User: How can a binder grip a mostly helical site where oily side chains lie right beside charged ones? It has to cover the first kind without stranding the second away from water. My target is a bacterial addiction module antidote protein of the HigA family, and my binder is a nanobody.

Target: MYSLKRKPTHPGEILKKDFLEPLELTQTALAKELNTTFRTINELMNEKRNISPEMAIKLSRYFGTTVELWLNLQNQYDIHKINAKKSKTLERIKPYCKTHGKAA

Starting nanobody: QVQLQESGGGLVQPGGSLRLSCAASGFTGVFLLESWVRQAPGEGREWVSSIFYRSGATYYADSVKGRFTIARDNVKNTLYLLMDSLKSDDTAVYYCAKTGYRIGSYRLEEYWGQGTQVTVSS

In silico complex, binder last:
């Protein structure tokens, strides 16, 4: 089982710290280059919005990364968030087994 | 000229540990992320783990989660892969890769080391 000692970083923080700050890009400039709104970029940076597949494509084309980079970062964050809730509904799901139903 | 040099590979028994290192020189620009990629004999390359240079965010392939740790020493400008609970399936040549924007370039560039052999054998 993967260790969850540390919360995965939200993709918006990675975009801020690893892309915008070192490349000296503003949120306004990025919104313009991606043909989207400042609000969309701002919400992403403040962890109020997830990276959609469309946004992942835009980021990949502008920054030269793969699309999968952004999608994988978002998935890692989302899976952690779901597992942290410790949902009883999810925990009740049993693995497939052809002989499983005989005892019930 | 960018140069990457891996070290720390070797022969180890199952359940053992190794620490790989990657030293970099000659890069000027904005590093974005650093990765370990491995290639087993007769197979394609398999991404193992990455770390973002400034945020420190890490992510791992499912096959190595909980066993491998990627880390960076910013003072020494050295990337590490701490490998624990090694299995025979981990046998491969391990490459470090660095991705970033070189000064004077508008394109994301990727640089590779020459690789270091890791062999896990009973």
């Amino acid at each position: 089982m993967y260790s969850l000692k540390r919360k995965p970083t939200h993709p918006g923080e990675i975009l801020k710290k690893d892309f915008l700050e070192p490349l000296e890009l503003t949120q306004t400039a990025l919104a313009k280059e991606l043909n989207t709104t400042f609000r969309t970029i701002n919400e992403l940076m403040n962890e109020k919005r997830n990276i959609s597949p469309e946004m992942a494509i835009k980021l990949s084309r502008y920054f030269g990364t793969t699309v999968e980079l952004w999608l994988n970062l978002q998935n890692q964050y989302d899976i952690h968030k779901i597992n942290a809730k410790k949902s009883k509904t999810l925990e009740r799901i049993k693995p497939y087994c052809k002989t499983h139903g005989k005892a019930a | 000229q960018v140069q990457l040099q891996e070290s720390g590979g070797g022969l180890v028994q199952p359940g053992g540990s190794l620490r790989l290192s990657c030293a970099a020189s000659g890069f000027t620009g904005v590093f974005l992320l650093e990765s370990w990629v491995r290639q087993a004999p007769g197979e394609g390359r398999e991404w193992v783990s990455s770390i973002f240079y400034r945020s420190g965010a890490t992510y791992y392939a499912d096959s190595v989660k909980g066993r491998f740790t990627i880390a960076r020493d910013n003072v020494k400008n050295t990337l590490y892969l701490l490998m624990d609970s090694l299995k025979s399936d981990d046998t491969a040549v391990y490459y470090c890769a660095k991705t970033g924007y070189r000064i004077g370039s508008y394109r994301l560039e990727e640089y590779w080391g020459q690789g270091t052999q890791v062999t896990v054998s009973s």

Expert: Every structure and outcome here is a computer prediction, not a measurement. Numbering runs sequentially along each chain, without an antibody scheme. Each variant is compared with the parent sequence, meaning the best design so far.

User: What happens with Tyr53 to Trp plus Tyr101 to Val in the nanobody?

Expert: The modelled interaction gets much weaker. In the parent sequence, Tyr53 in CDR2 only grazes target Asp18, while Tyr101 in CDR3 rests against target Leu23 and hydrogen-bonds to the Phe63 backbone. Valine's side chain cannot make that bond, but the variant has no reliable placement, and either replacement could be responsible.

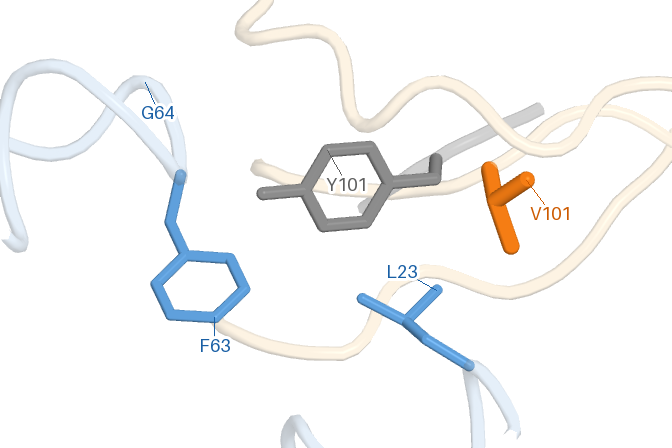
Tyr101 to Val near target Leu23 and Phe63, with the old side chain gray, the new one orange and target residues blue. The close-ups each come from a single predicted structure, whose polar contacts are dashed; some don't hold up in repeat predictions, and the text doesn't count them.

User: And Leu32 to Tyr with Tyr53 to Trp?

Expert: Computed binding drops sharply, leaving no dependable structure. Leu32 in CDR1 lies against target Asp18 and Phe19, where tyrosine may be too bulky. Trp53, shared with the previous variant, is also suspect.

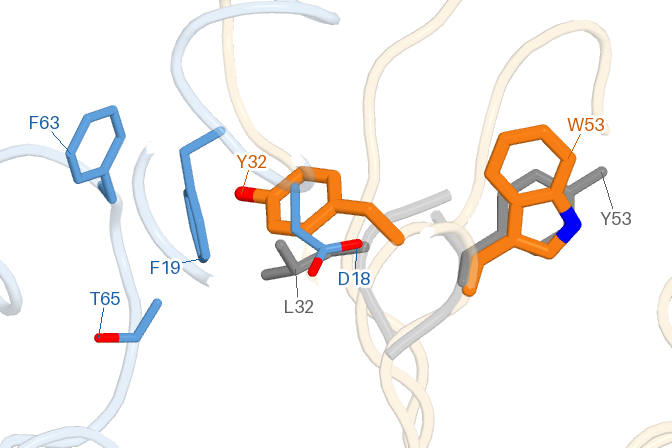
Leu32 to Tyr and Tyr53 to Trp, with target Asp18 and Phe19.

User: What about Phe52 to Met with Arg54 to Asn?

Expert: This CDR2 pair is predicted to impair binding severely. Phe52 sits among target Ile14, Asp18, Leu69 and Leu73, and Arg54 lies along Lys17, Asp18 and Pro22. The new side chains may cover less of that surface, though their placement is uncertain.

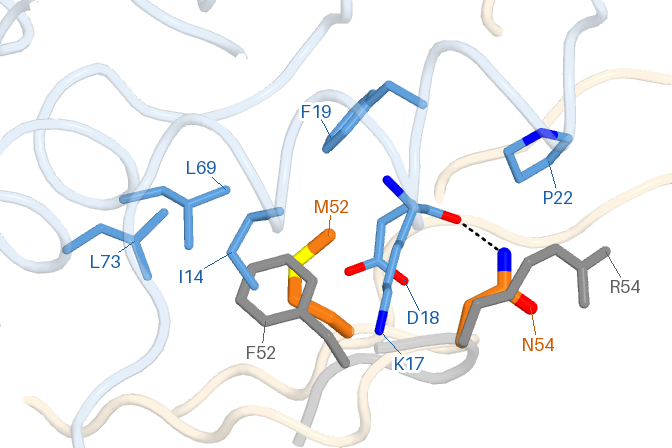
Phe52 to Met and Arg54 to Asn, with target Ile14, Lys17, Asp18 and Leu73.

User: Thr58 to Tyr?

Expert: Computed binding goes up, and Tyr58 joins the parent sequence. This CDR2 position gives up a backbone hydrogen bond to target Gln76 but now leans on target Arg6. The ring's longer reach plausibly outweighs the loss.

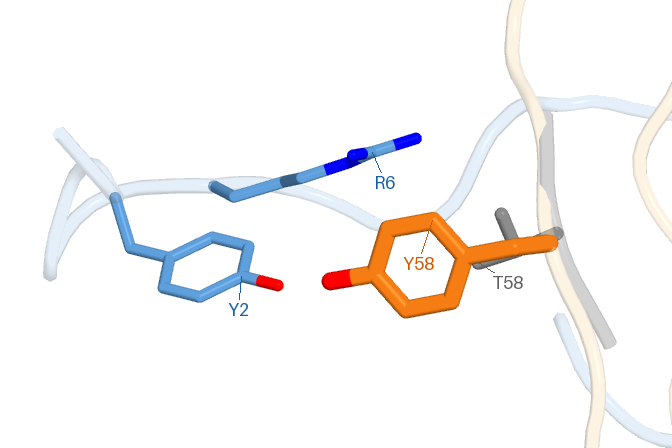
Thr58 to Tyr, with target Tyr2 and Arg6.

User: How does Tyr59 to Leu fare?

Expert: The modelled interaction gets stronger, so Leu59 is kept. Tyrosine touches target Leu73 and Gln76, whereas leucine meets Asn72 and Leu73. Binder Phe52 also gains target Phe19, and the Tyr58 backbone bonds to Gln76, suggesting that the smaller side chain lets CDR2 settle better.

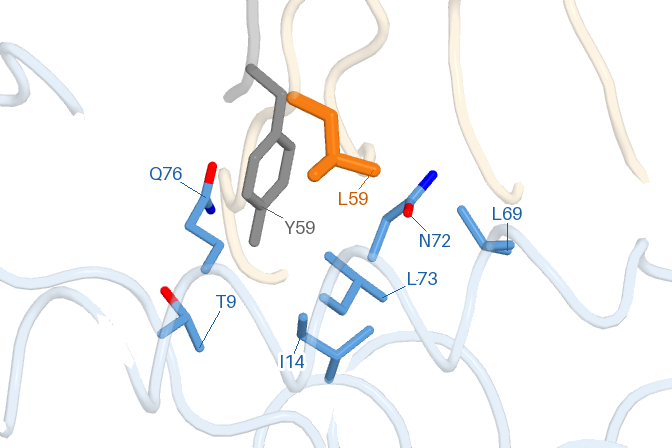
Tyr59 to Leu, with target Asn72, Leu73 and Gln76.

User: Phe52 to Ala together with Arg54 to Gln?

Expert: Computed binding falls steeply. Alanine keeps target Ile14 but loses Asp18, Phe19, Leu69 and Leu73, and the nanobody shifts. Gln54 retains arginine's contacts, so the missing ring is the likelier cause, although the pair does not isolate it.

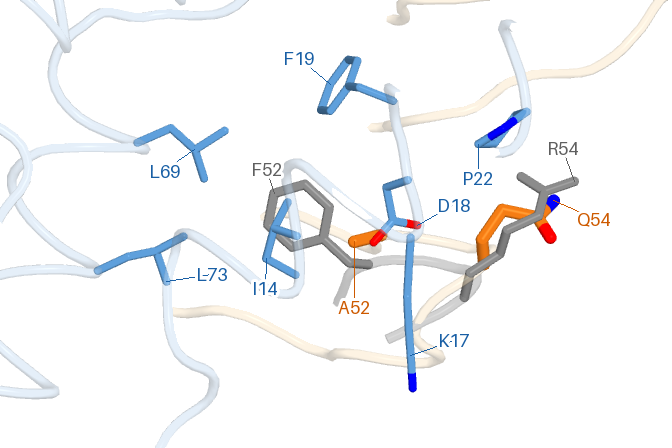
Phe52 to Ala and Arg54 to Gln, with target Ile14, Asp18, Phe19 and Pro22.

User: What does Tyr53 to Val do?

Expert: It is predicted to impair binding. Both residues merely brush target Asp18, so the effect may be indirect. Binder Val30 loses target Pro22 and Leu23, and binder Tyr101 moves its hydrogen bond from the backbone of Phe63 to that of Pro22.

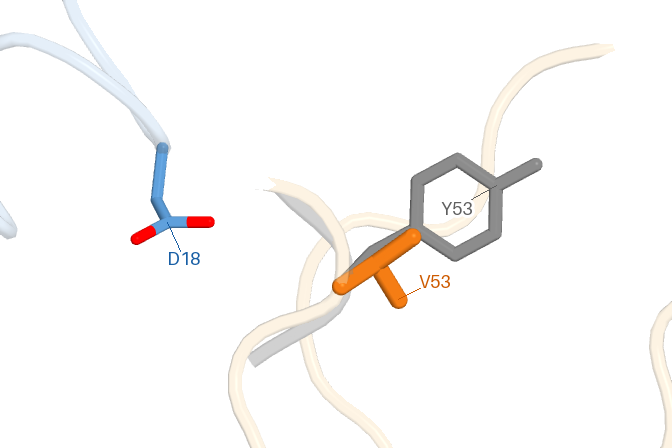
Tyr53 to Val beside target Asp18.

User: And Arg54 to Tyr?

Expert: The modelled interaction weakens. Tyrosine keeps the backbone hydrogen bond to target Asp18 and the contact with Pro22, but lies against Asp18 instead of Lys17. A rigid ring may follow this edge less well than flexible arginine.

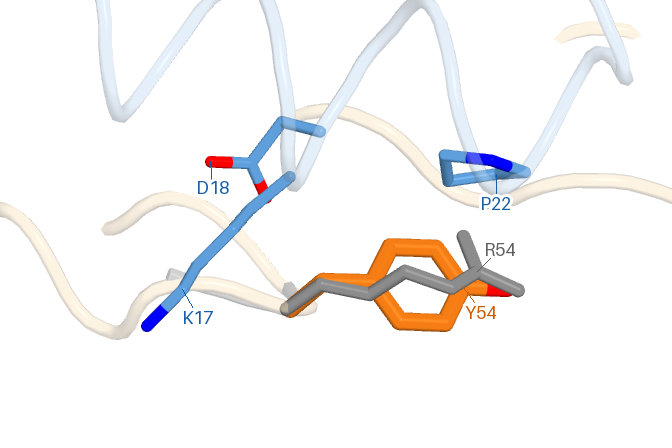
Arg54 to Tyr, with target Lys17, Asp18 and Pro22.

User: Leu32 to Glu?

Expert: Computed binding goes down a long way. Leucine's packing against target Asp18 and Phe19 gives way to a negative charge near Asp18, which probably repels it. Binder Val30 also loses its contacts, and Tyr101 its hydrogen bond.

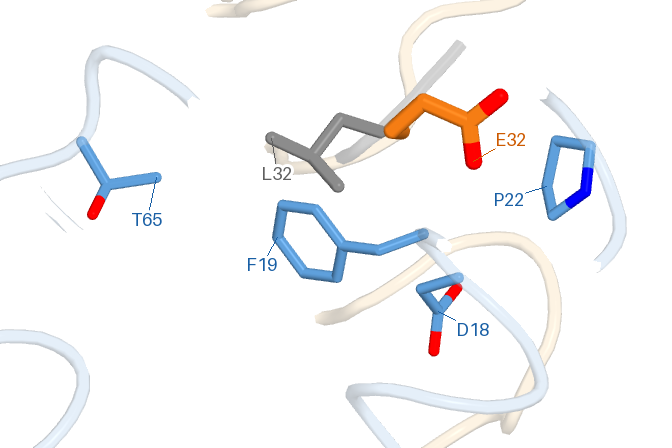
Leu32 to Glu, with target Asp18 and Phe19.

User: What about Tyr58 to Phe?

Expert: Predicted binding is about the same, and Tyr58 stays. Phenylalanine preserves both the contact with target Arg6 and the backbone bond to Gln76, so the hydroxyl appears dispensable.

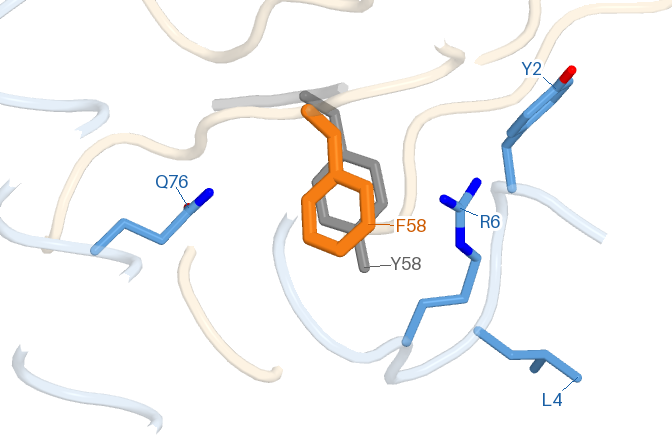
Tyr58 to Phe, with target Arg6 and Gln76.

User: Leu33 to Lys?

Expert: The modelled interaction hardly changes, so the parent sequence stands. Either side chain at this CDR1 position only skims target Leu69, presumably leaving the new charge room to stay in water.

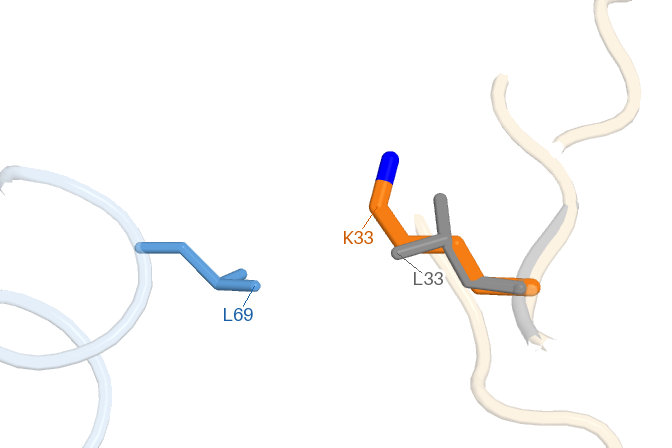
Leu33 to Lys near target Leu69.

User: How about Phe52 to Ile?

Expert: A large loss of binding is predicted, with no trustworthy arrangement of the complex. Isoleucine is oily too, but its shorter, branched shape probably cannot span target Ile14, Phe19, Leu69 and Leu73 as the ring does.

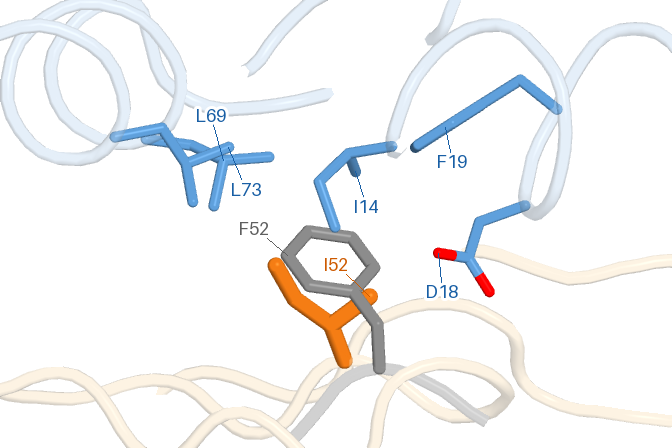
Phe52 to Ile, with target Ile14, Phe19, Leu69 and Leu73.

User: Leu33 to Phe?

Expert: Computed binding stays roughly level, and the replacement is not kept. Like leucine, the ring scarcely reaches target Leu69, so the extra bulk seems to add little.

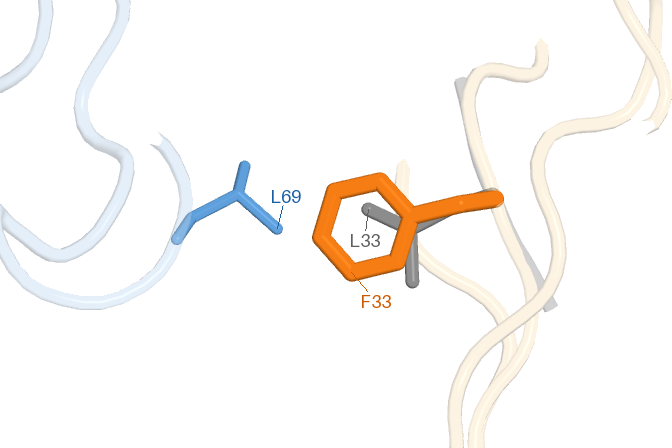
Leu33 to Phe near target Leu69.

User: And Phe52 to Lys?

Expert: The modelled interaction becomes far weaker, and the nanobody cannot be placed with confidence. In the parent's arrangement, lysine would put a charge into the target's largely oily pocket, probably at a high cost in lost hydration.

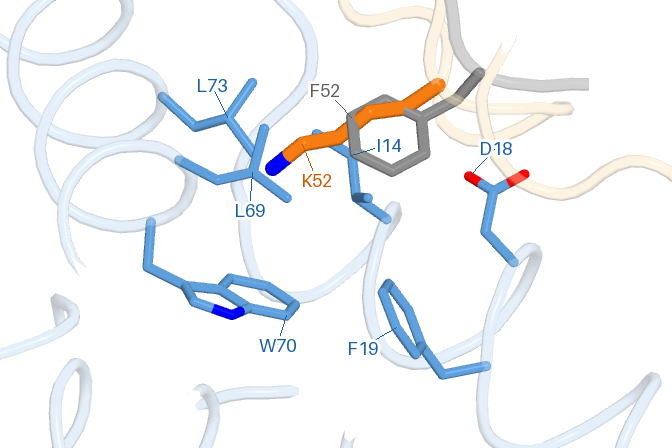
Phe52 to Lys overlaid on the parent's pose, with target Ile14, Phe19, Leu69 and Leu73.

User: What comes of Leu33 to Tyr with Tyr101 to Lys?

Expert: The pair is predicted to improve binding, and both enter the parent sequence. Where leucine only skims target Leu69, Tyr33 rests against Phe19 and Thr65. Lys101 still touches target Leu23, presumably through its hydrocarbon stem, but loses the bond to the Phe63 backbone.

The nanobody also shifts. Its Arg54 gains a salt bridge with target Glu21 and a hydrogen bond to the Lys17 backbone. Its Leu32 takes over from Val30 on target Leu23, and its Leu108 leaves target Gly64 and Thr65. The gain may come from this whole rearrangement, and neither replacement can be credited alone.

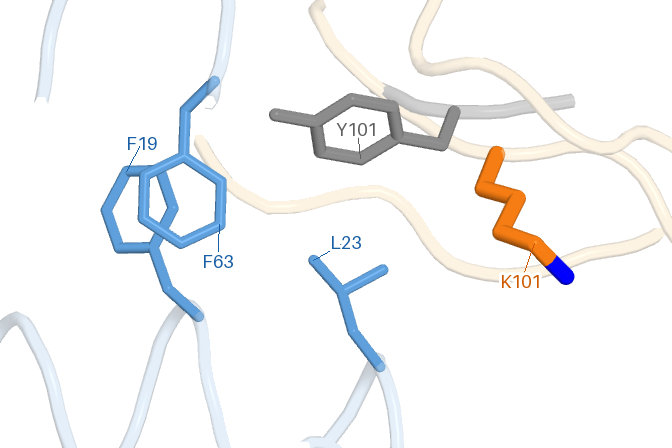
Tyr101 to Lys, with target Phe19, Leu23 and Phe63.

User: Arg102 to Ser?

Expert: Computed binding is essentially unchanged, and Arg102 remains. Neither residue at this CDR3 position makes lasting contact with the target, which may explain the indifference.

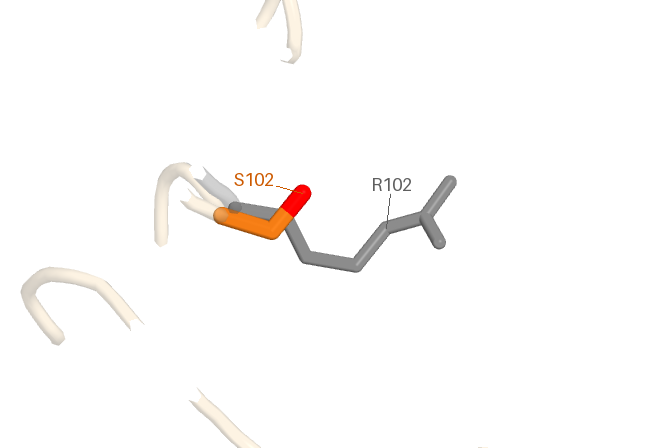
Arg102 to Ser, with no target residue near enough to draw.

User: And Tyr58 to Arg?

Expert: The modelled interaction holds about steady, so Tyr58 is retained. Arginine keeps the backbone bond to target Gln76 but loses the contact with Arg6. The contacts do not explain why that costs so little.

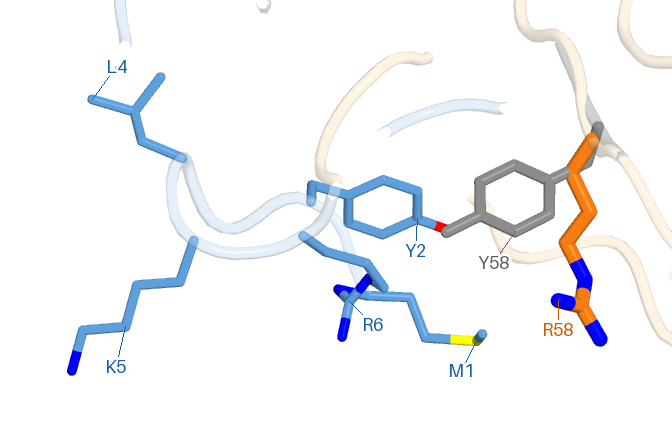
Tyr58 to Arg, with target Tyr2 and Arg6.

User: Which design is best overall?

Expert: The one combining Leu33 to Tyr, Thr58 to Tyr, Tyr59 to Leu and Tyr101 to Lys. Its computed binding is far stronger than the starting nanobody's, and its interface is confidently predicted.

Its sequence: QVQLQESGGGLVQPGGSLRLSCAASGFTGVFLYESWVRQAPGEGREWVSSIFYRSGAYLYADSVKGRFTIARDNVKNTLYLLMDSLKSDDTAVYYCAKTGKRIGSYRLEEYWGQGTQVTVSS

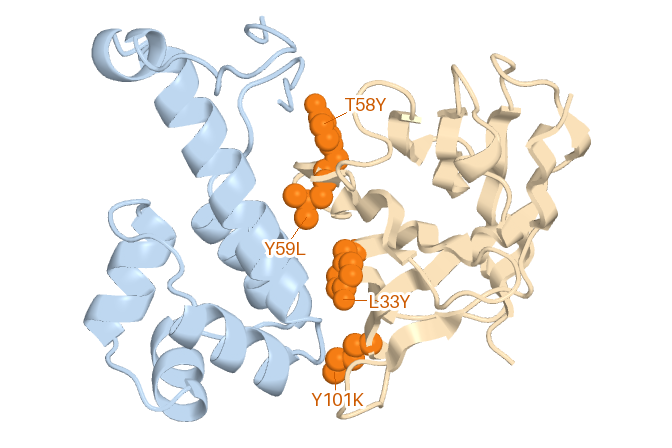
The whole final complex, with the target pale blue, the binder pale orange and side chains that differ from the start as orange spheres.

User: So what does this target want from a binder?

Expert: The predictions favor an interface centered on CDR2, with binder Phe52 filling the pocket lined by target Ile14, Phe19, Leu69 and Leu73. Along the charged edge, they favor a long, positive Arg54 reaching target Lys17 and Glu21, while binder Ser55, never varied, hydrogen-bonds to Asp18.

Nearby, leucine is preferred to tyrosine at binder position 59. Tyrosine beats threonine at 58, though phenylalanine and arginine do about as well as tyrosine. Binder Leu32 supplies an oily surface for target Phe19, Pro22 and Leu23, and binder Tyr33 and Lys101 are favored as a pair.

The predictions argue against giving up the ring at binder position 52, placing an acid at 32 beside target Asp18, or using valine at 53 or tyrosine at 54. Tryptophan at 53 also merits caution, though it appears only alongside other replacements.